# Mutating a minibinder against a Mycobacteriales N-acetyltransferase

The target is an N-acetyltransferase from Mycobacteriales, or possibly one domain of it: MNEFDPHNPPAEFFISDEQGMPIGRVNVDRLQSDATLLMYDMAASAGDDDATDRVSVEWLSRHDPEYFGYLATAALSLTVRCILGPVLEACDAAGLRLRAGLLDARDNAHRTLGADE

The starting minibinder has 72 residues: EITFEELVEIAKQIVLGDGDESLEVKIDRDEDSGTKTITIIPLDDSEETRLKARQFILVMILIWNYLLVKNN

The binder's second strand pairs with the target strand running from E12 to S16. Its second helix lies across a largely hydrophobic surface that includes target F13, I15 and Y70, while the target's N-terminal loop meets both binder helices.

All structures and binding outcomes here are computational predictions, and none has been measured. Each variant adds mutations to the running best, initially the starting binder.

## L to Y at position 7, I to A at position 57

What happens when one helix gains bulk and the other loses it?

Predicted binding is greatly reduced, so the starting design stays. Binder L7 originally touches target F4, and I57 nestles among target F13, I15, V26 and Y70. The variant cannot be placed reliably, so its contacts are unknown. Alanine may leave a cavity, but the tyrosine could also be responsible.

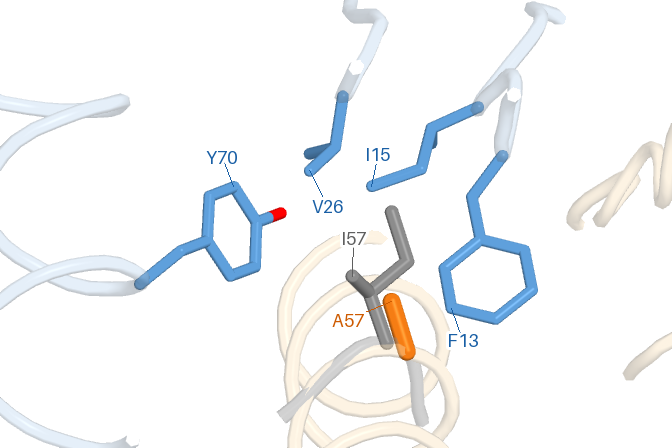
I to A at position 57 beside target F13, I15, V26 and Y70, with the old side chain gray, the new one orange and target residues blue. Each close-up shows one of several predicted models, with close polar atoms joined by dashes; the text counts only contacts that most of the models share.

## P to L at position 42, N to R at position 65

How do longer side chains fare in the second strand and second helix?

They are predicted to improve binding, and both enter the running best. Binder L42 keeps proline's contact with target I15, reaches I23 and forms a backbone hydrogen bond with S16, plausibly through the amide hydrogen that proline lacks. Binder R65 trades a hydrogen bond to target Q32 for contact with L78. Either mutation could supply the gain.

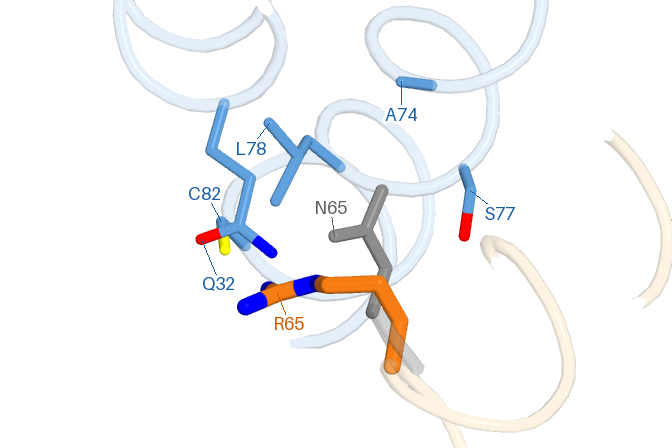
N to R at position 65, near target Q32, S77 and L78.

## K to S at position 36, R to Q at position 65

What follows from removing two positive charges?

Predicted binding is improved, and both mutations carry forward. On the strand, binder S36 keeps the backbone bond to target A11 but loses lysine's bond to N8. Binder Q65 retains target L78, adds A74 and hydrogen bonds to Q32 and S77. Its amide can both donate and accept hydrogen bonds, which probably suits these polar neighbors.

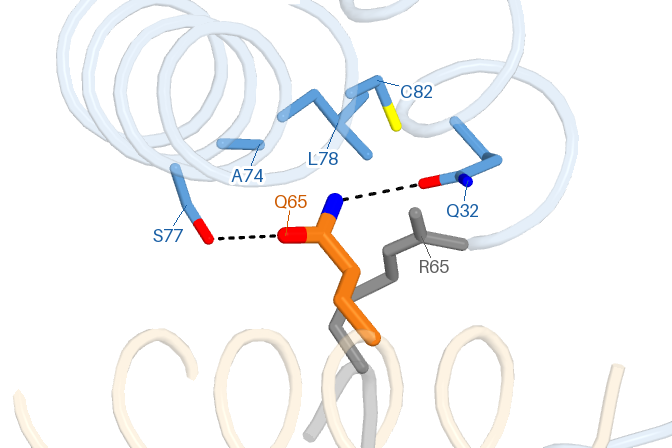
R to Q at position 65, with target Q32, A74, S77 and L78.

## T to F at position 39, L to N at position 42

How does the pairing strand take an aromatic ring and an amide?

This variant ranks worse and is set aside. Binder residue 39 touches target F14 either way. Binder N42 adds a backbone bond to target E18 but gives up I15 and I23, suggesting that the hydrophobic contacts are worth more than the extra bond.

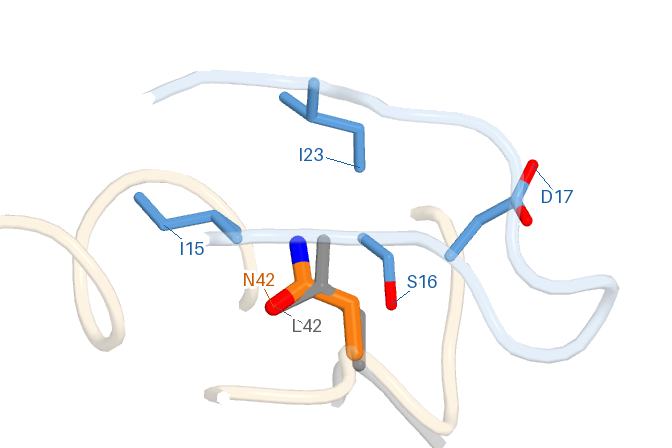
L to N at position 42, alongside target I15, S16 and I23.

## F to L at position 4, T to N at position 37

What comes of a smaller first-helix residue and a new strand amide?

The pair is predicted to improve binding and joins the running best. Binder L4 still meets target F4 and P10, though a backbone bond to N2 disappears. Binder N37 stays against target F14 and adds a hydrogen bond to the E12 backbone, which may reinforce the strand pairing.

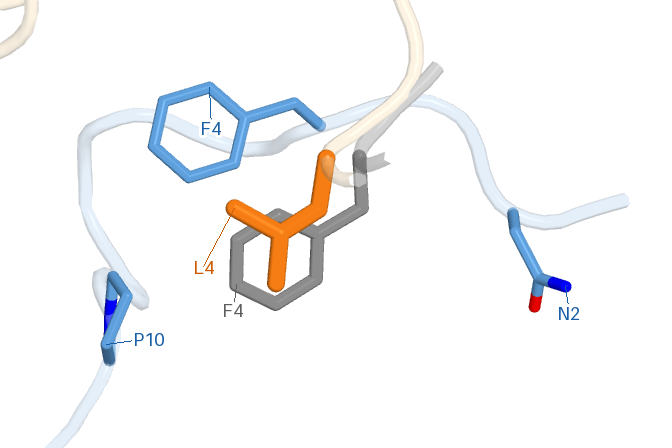
F to L at position 4, facing target N2, F4 and P10.

## L to A at position 42, L to V at position 62

Does shortening two leucines matter?

Predicted binding is reduced, so both leucines stay. Binder A42 keeps the backbone bond to target S16 but loses I15 and I23. In the second helix, V62 only grazes target T73, where leucine rests against it. Lost packing at either site could explain the decline.

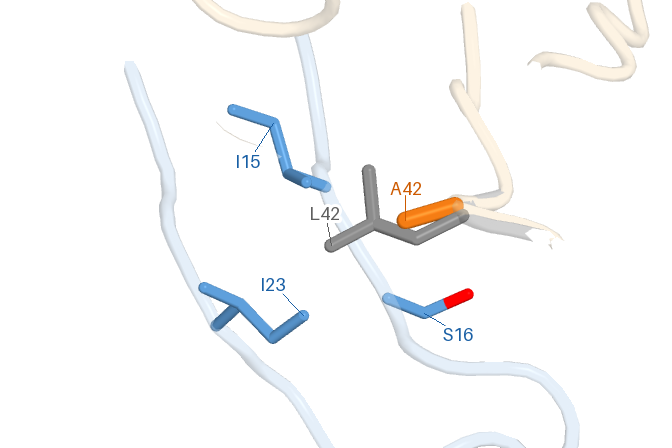
L to A at position 42, next to target I15, S16 and I23.

## L to I at position 58, Y to K at position 66

How does the second helix respond to altered branching and an added charge?

The variant ranks better and becomes the running best. Binder residue 58 still touches target Y70 and T73, and residue 66 still touches target R81. Binder I61 newly reaches target V28, but the contacts offer no clear explanation.

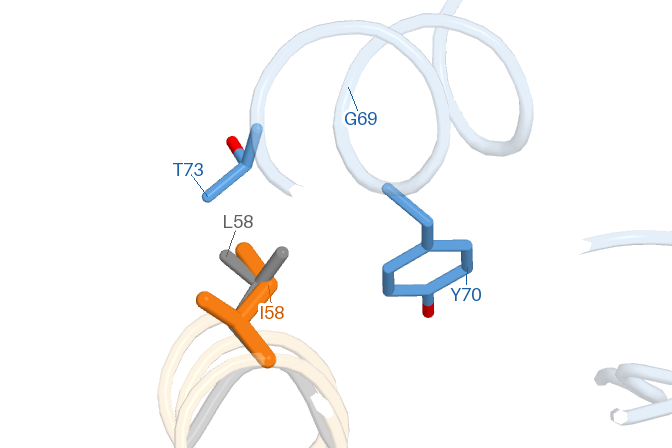
L to I at position 58, by target G69, Y70 and T73.

## L to F at position 43, N to F at position 71

What do phenylalanines do in a loop and near the C-terminus?

Predicted binding is essentially unchanged, and neither is kept. Binder F43 meets target E18 as leucine does, while F71 turns a glancing contact with target P6 into a fuller one. Packing at these edges seems to count for little.

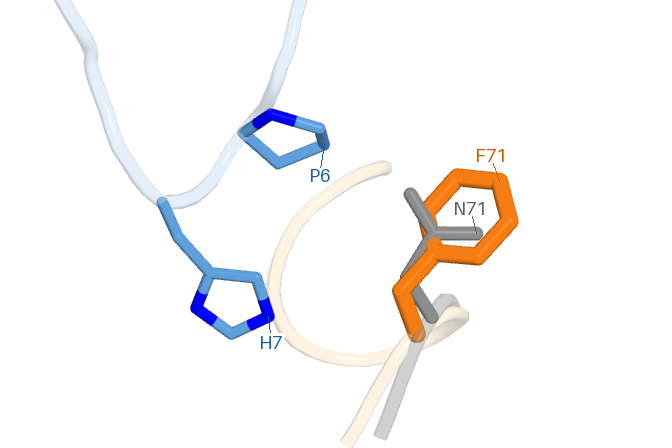
N to F at position 71, near target P6 and H7.

## L to F at position 7, R to K at position 54

What if both helices change while keeping their charge?

The variant ranks about the same, leaving the running best in place. Binder F7 retains contact with target F4. Binder K54 lies against target E66 and Y70 without arginine's salt bridge to E66, so that bridge may be dispensable.

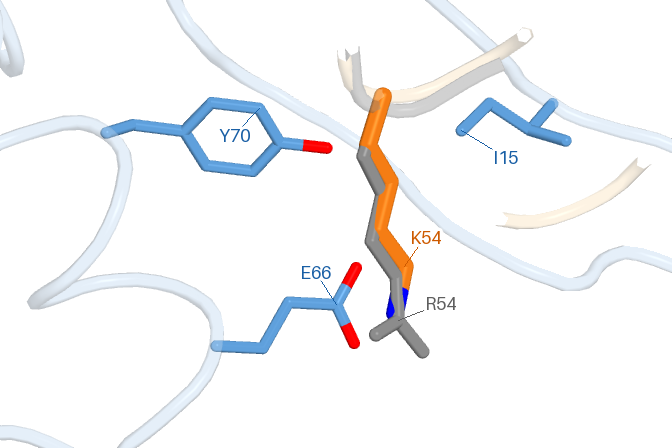
R to K at position 54, with target I15, E66 and Y70.

## R to L at position 54, L to P at position 68

How do leucine and proline fare in the second helix?

They are predicted to impair binding severely and are dropped. Binder L54 keeps its neighbors but loses the salt bridge. Binder P68 loses target H7 and scarcely reaches P6, and binder W64 also loses its hold on P6. Proline probably distorts the helix, although its effect is not isolated.

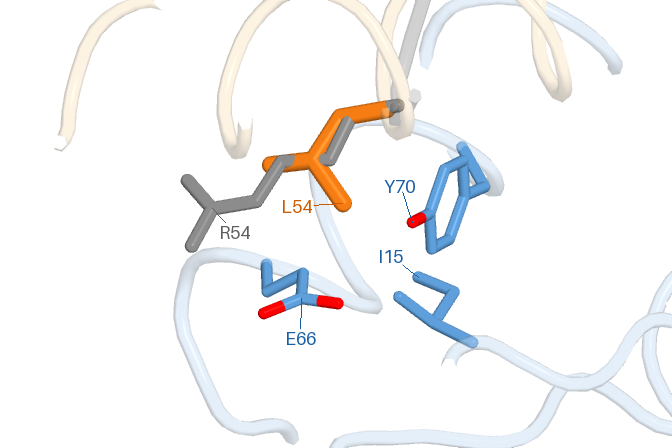
R to L at position 54, beside target I15, E66 and Y70.

## E to N at position 1, I to V at position 40

What results from removing a terminal acid and trimming a strand residue?

Predicted binding hardly moves, and the running best stands. Binder N1 removes a like-charge pairing with target E3, to no evident benefit. Binder V40 preserves the bonds to target F14 and S16, which use only backbone atoms.

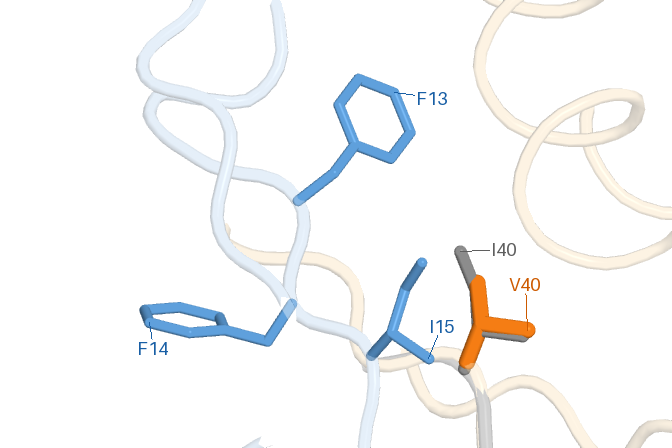
I to V at position 40, along target F13, F14 and I15.

## R to I at position 54, I to E at position 57

What if one helix position loses a charge and another gains one?

The variant ranks far worse and is discarded. Binder I54 loses the salt bridge to target E66. Binder E57 hydrogen bonds to target Y70 but loses V26 and sits against F13 and I15. Burying a carboxylate among hydrophobic residues likely costs more than one bond repays.

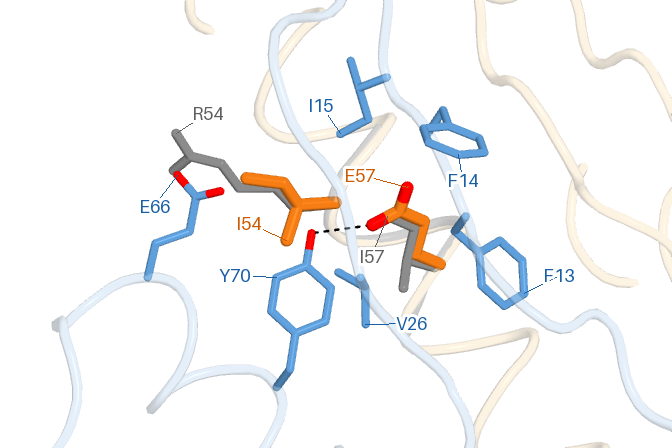
I to E at position 57 and R to I at position 54, amid target F13, I15, V26, E66 and Y70.

## I to M at position 57, W to Y at position 64

How do a flexible chain and a smaller ring compare in the second helix?

Predicted binding is reduced, and neither carries forward. Binder M57 keeps isoleucine's partners. Binder Y64 loses tryptophan's contact with target F4 and its hydrogen bond to the P6 backbone. Tyrosine may span this site less well, though packing also shifts elsewhere along the helix.

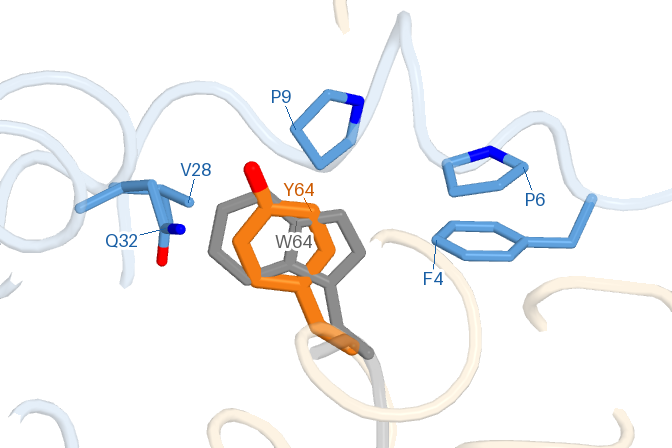
W to Y at position 64, among target F4, P6, P9, V28 and Q32.

## R to P at position 54, K to I at position 66

What happens when two basic helix residues become nonpolar?

This pair is predicted to impair binding and is not kept. Binder P54 retains target Y70 but loses E66 entirely, while I66 still meets target R81. Binder Q65 also loses target A74, perhaps because proline disturbs the helix.

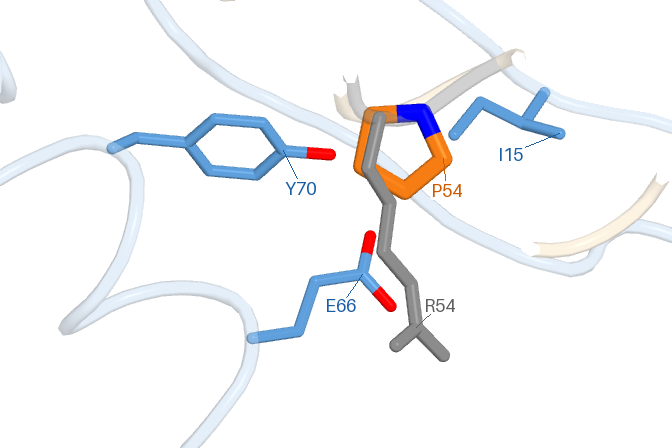
R to P at position 54, near target I15, E66 and Y70.

## L to F at position 43, L to I at position 68

Does exchanging two leucines for other hydrophobic residues matter?

Predicted binding is about unchanged, so the leucines remain. Binder F43 still touches target E18, and I68 preserves the contacts with target P6 and H7. Unlike proline, isoleucine appears to be an adequate substitute there.

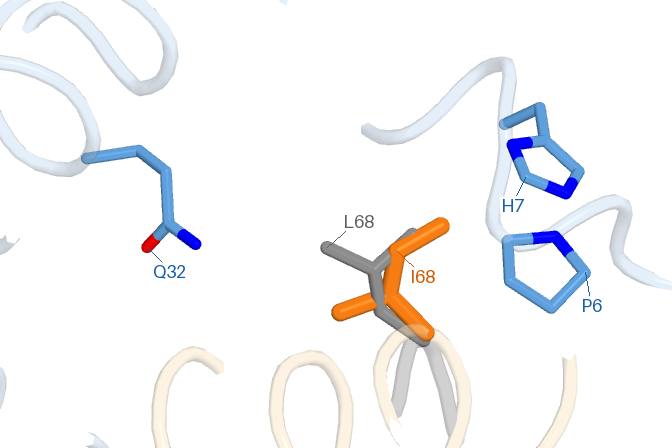
L to I at position 68, with target P6, H7 and Q32.

## L to W at position 4, R to H at position 54

What does a new ring in each helix do?

The variant ranks roughly level with the running best, which stays. Binder W4 adds contacts with target N2 and P9. Binder H54 exchanges the salt bridge to target E66 for a hydrogen bond to Y70. The effects may be small or may cancel.

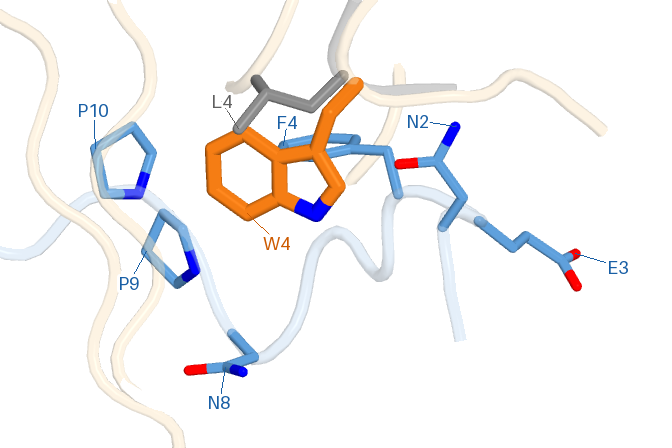
L to W at position 4, beside target N2, F4, P9 and P10.

## I to V at position 40, L to E at position 43

How does a smaller strand residue fare alongside an acidic loop residue?

Predicted binding is much the same, and neither mutation is adopted. Binder V40 keeps its backbone bonds to target F14 and S16. Binder E43 only brushes target E18, suggesting that leucine's contact there contributes little.

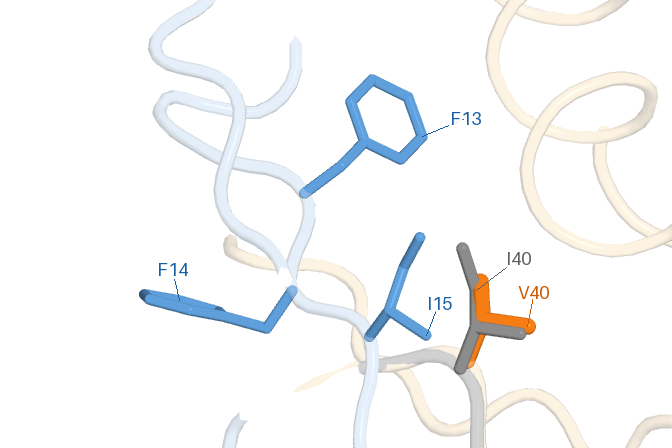
I to V at position 40, next to target F13, F14 and I15.

## The overall best and what this target wants

The overall best ranks far better than the start, carrying binder L4, S36, N37, L42, I58, Q65 and K66: EITLEELVEIAKQIVLGDGDESLEVKIDRDEDSGTSNITIILLDDSEETRLKARQFIIVMILIWQKLLVKNN

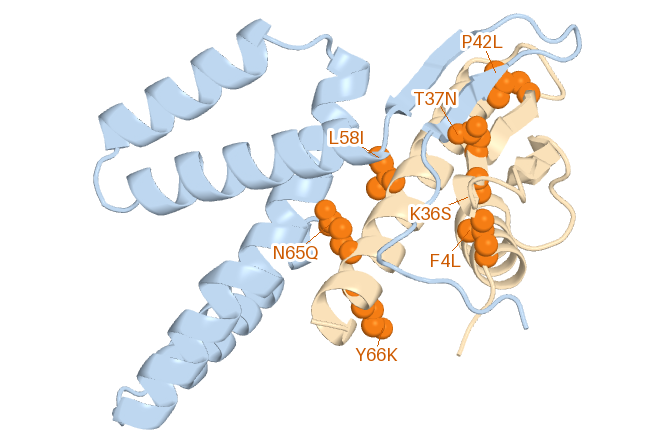
The final complex, with the target pale blue, the binder pale orange and side chains that differ from the start as orange spheres.

The predictions favor a binder strand whose positions 36, 38, 40 and 42 bond to the target backbone from A11 to S16, with leucine at 42 covering target I15 and I23. In the second helix they favor hydrophobic I57 among target F13, I15, V26 and Y70, and the large ring of W64 against the target's N-terminal loop. They also favor a neutral amide, Q65, bonding to target Q32 and S77, and leucine or isoleucine at 68 beside target P6 and H7.

Binder positions 1, 43 and 71 appear tolerant, and position 54 accepts lysine or histidine as well as arginine. Because the mutations come in pairs, individual effects remain inferences, but the predictions argue against a tiny or charged residue at 57, a small or polar one at 42, a smaller ring at 64, and proline within the second helix.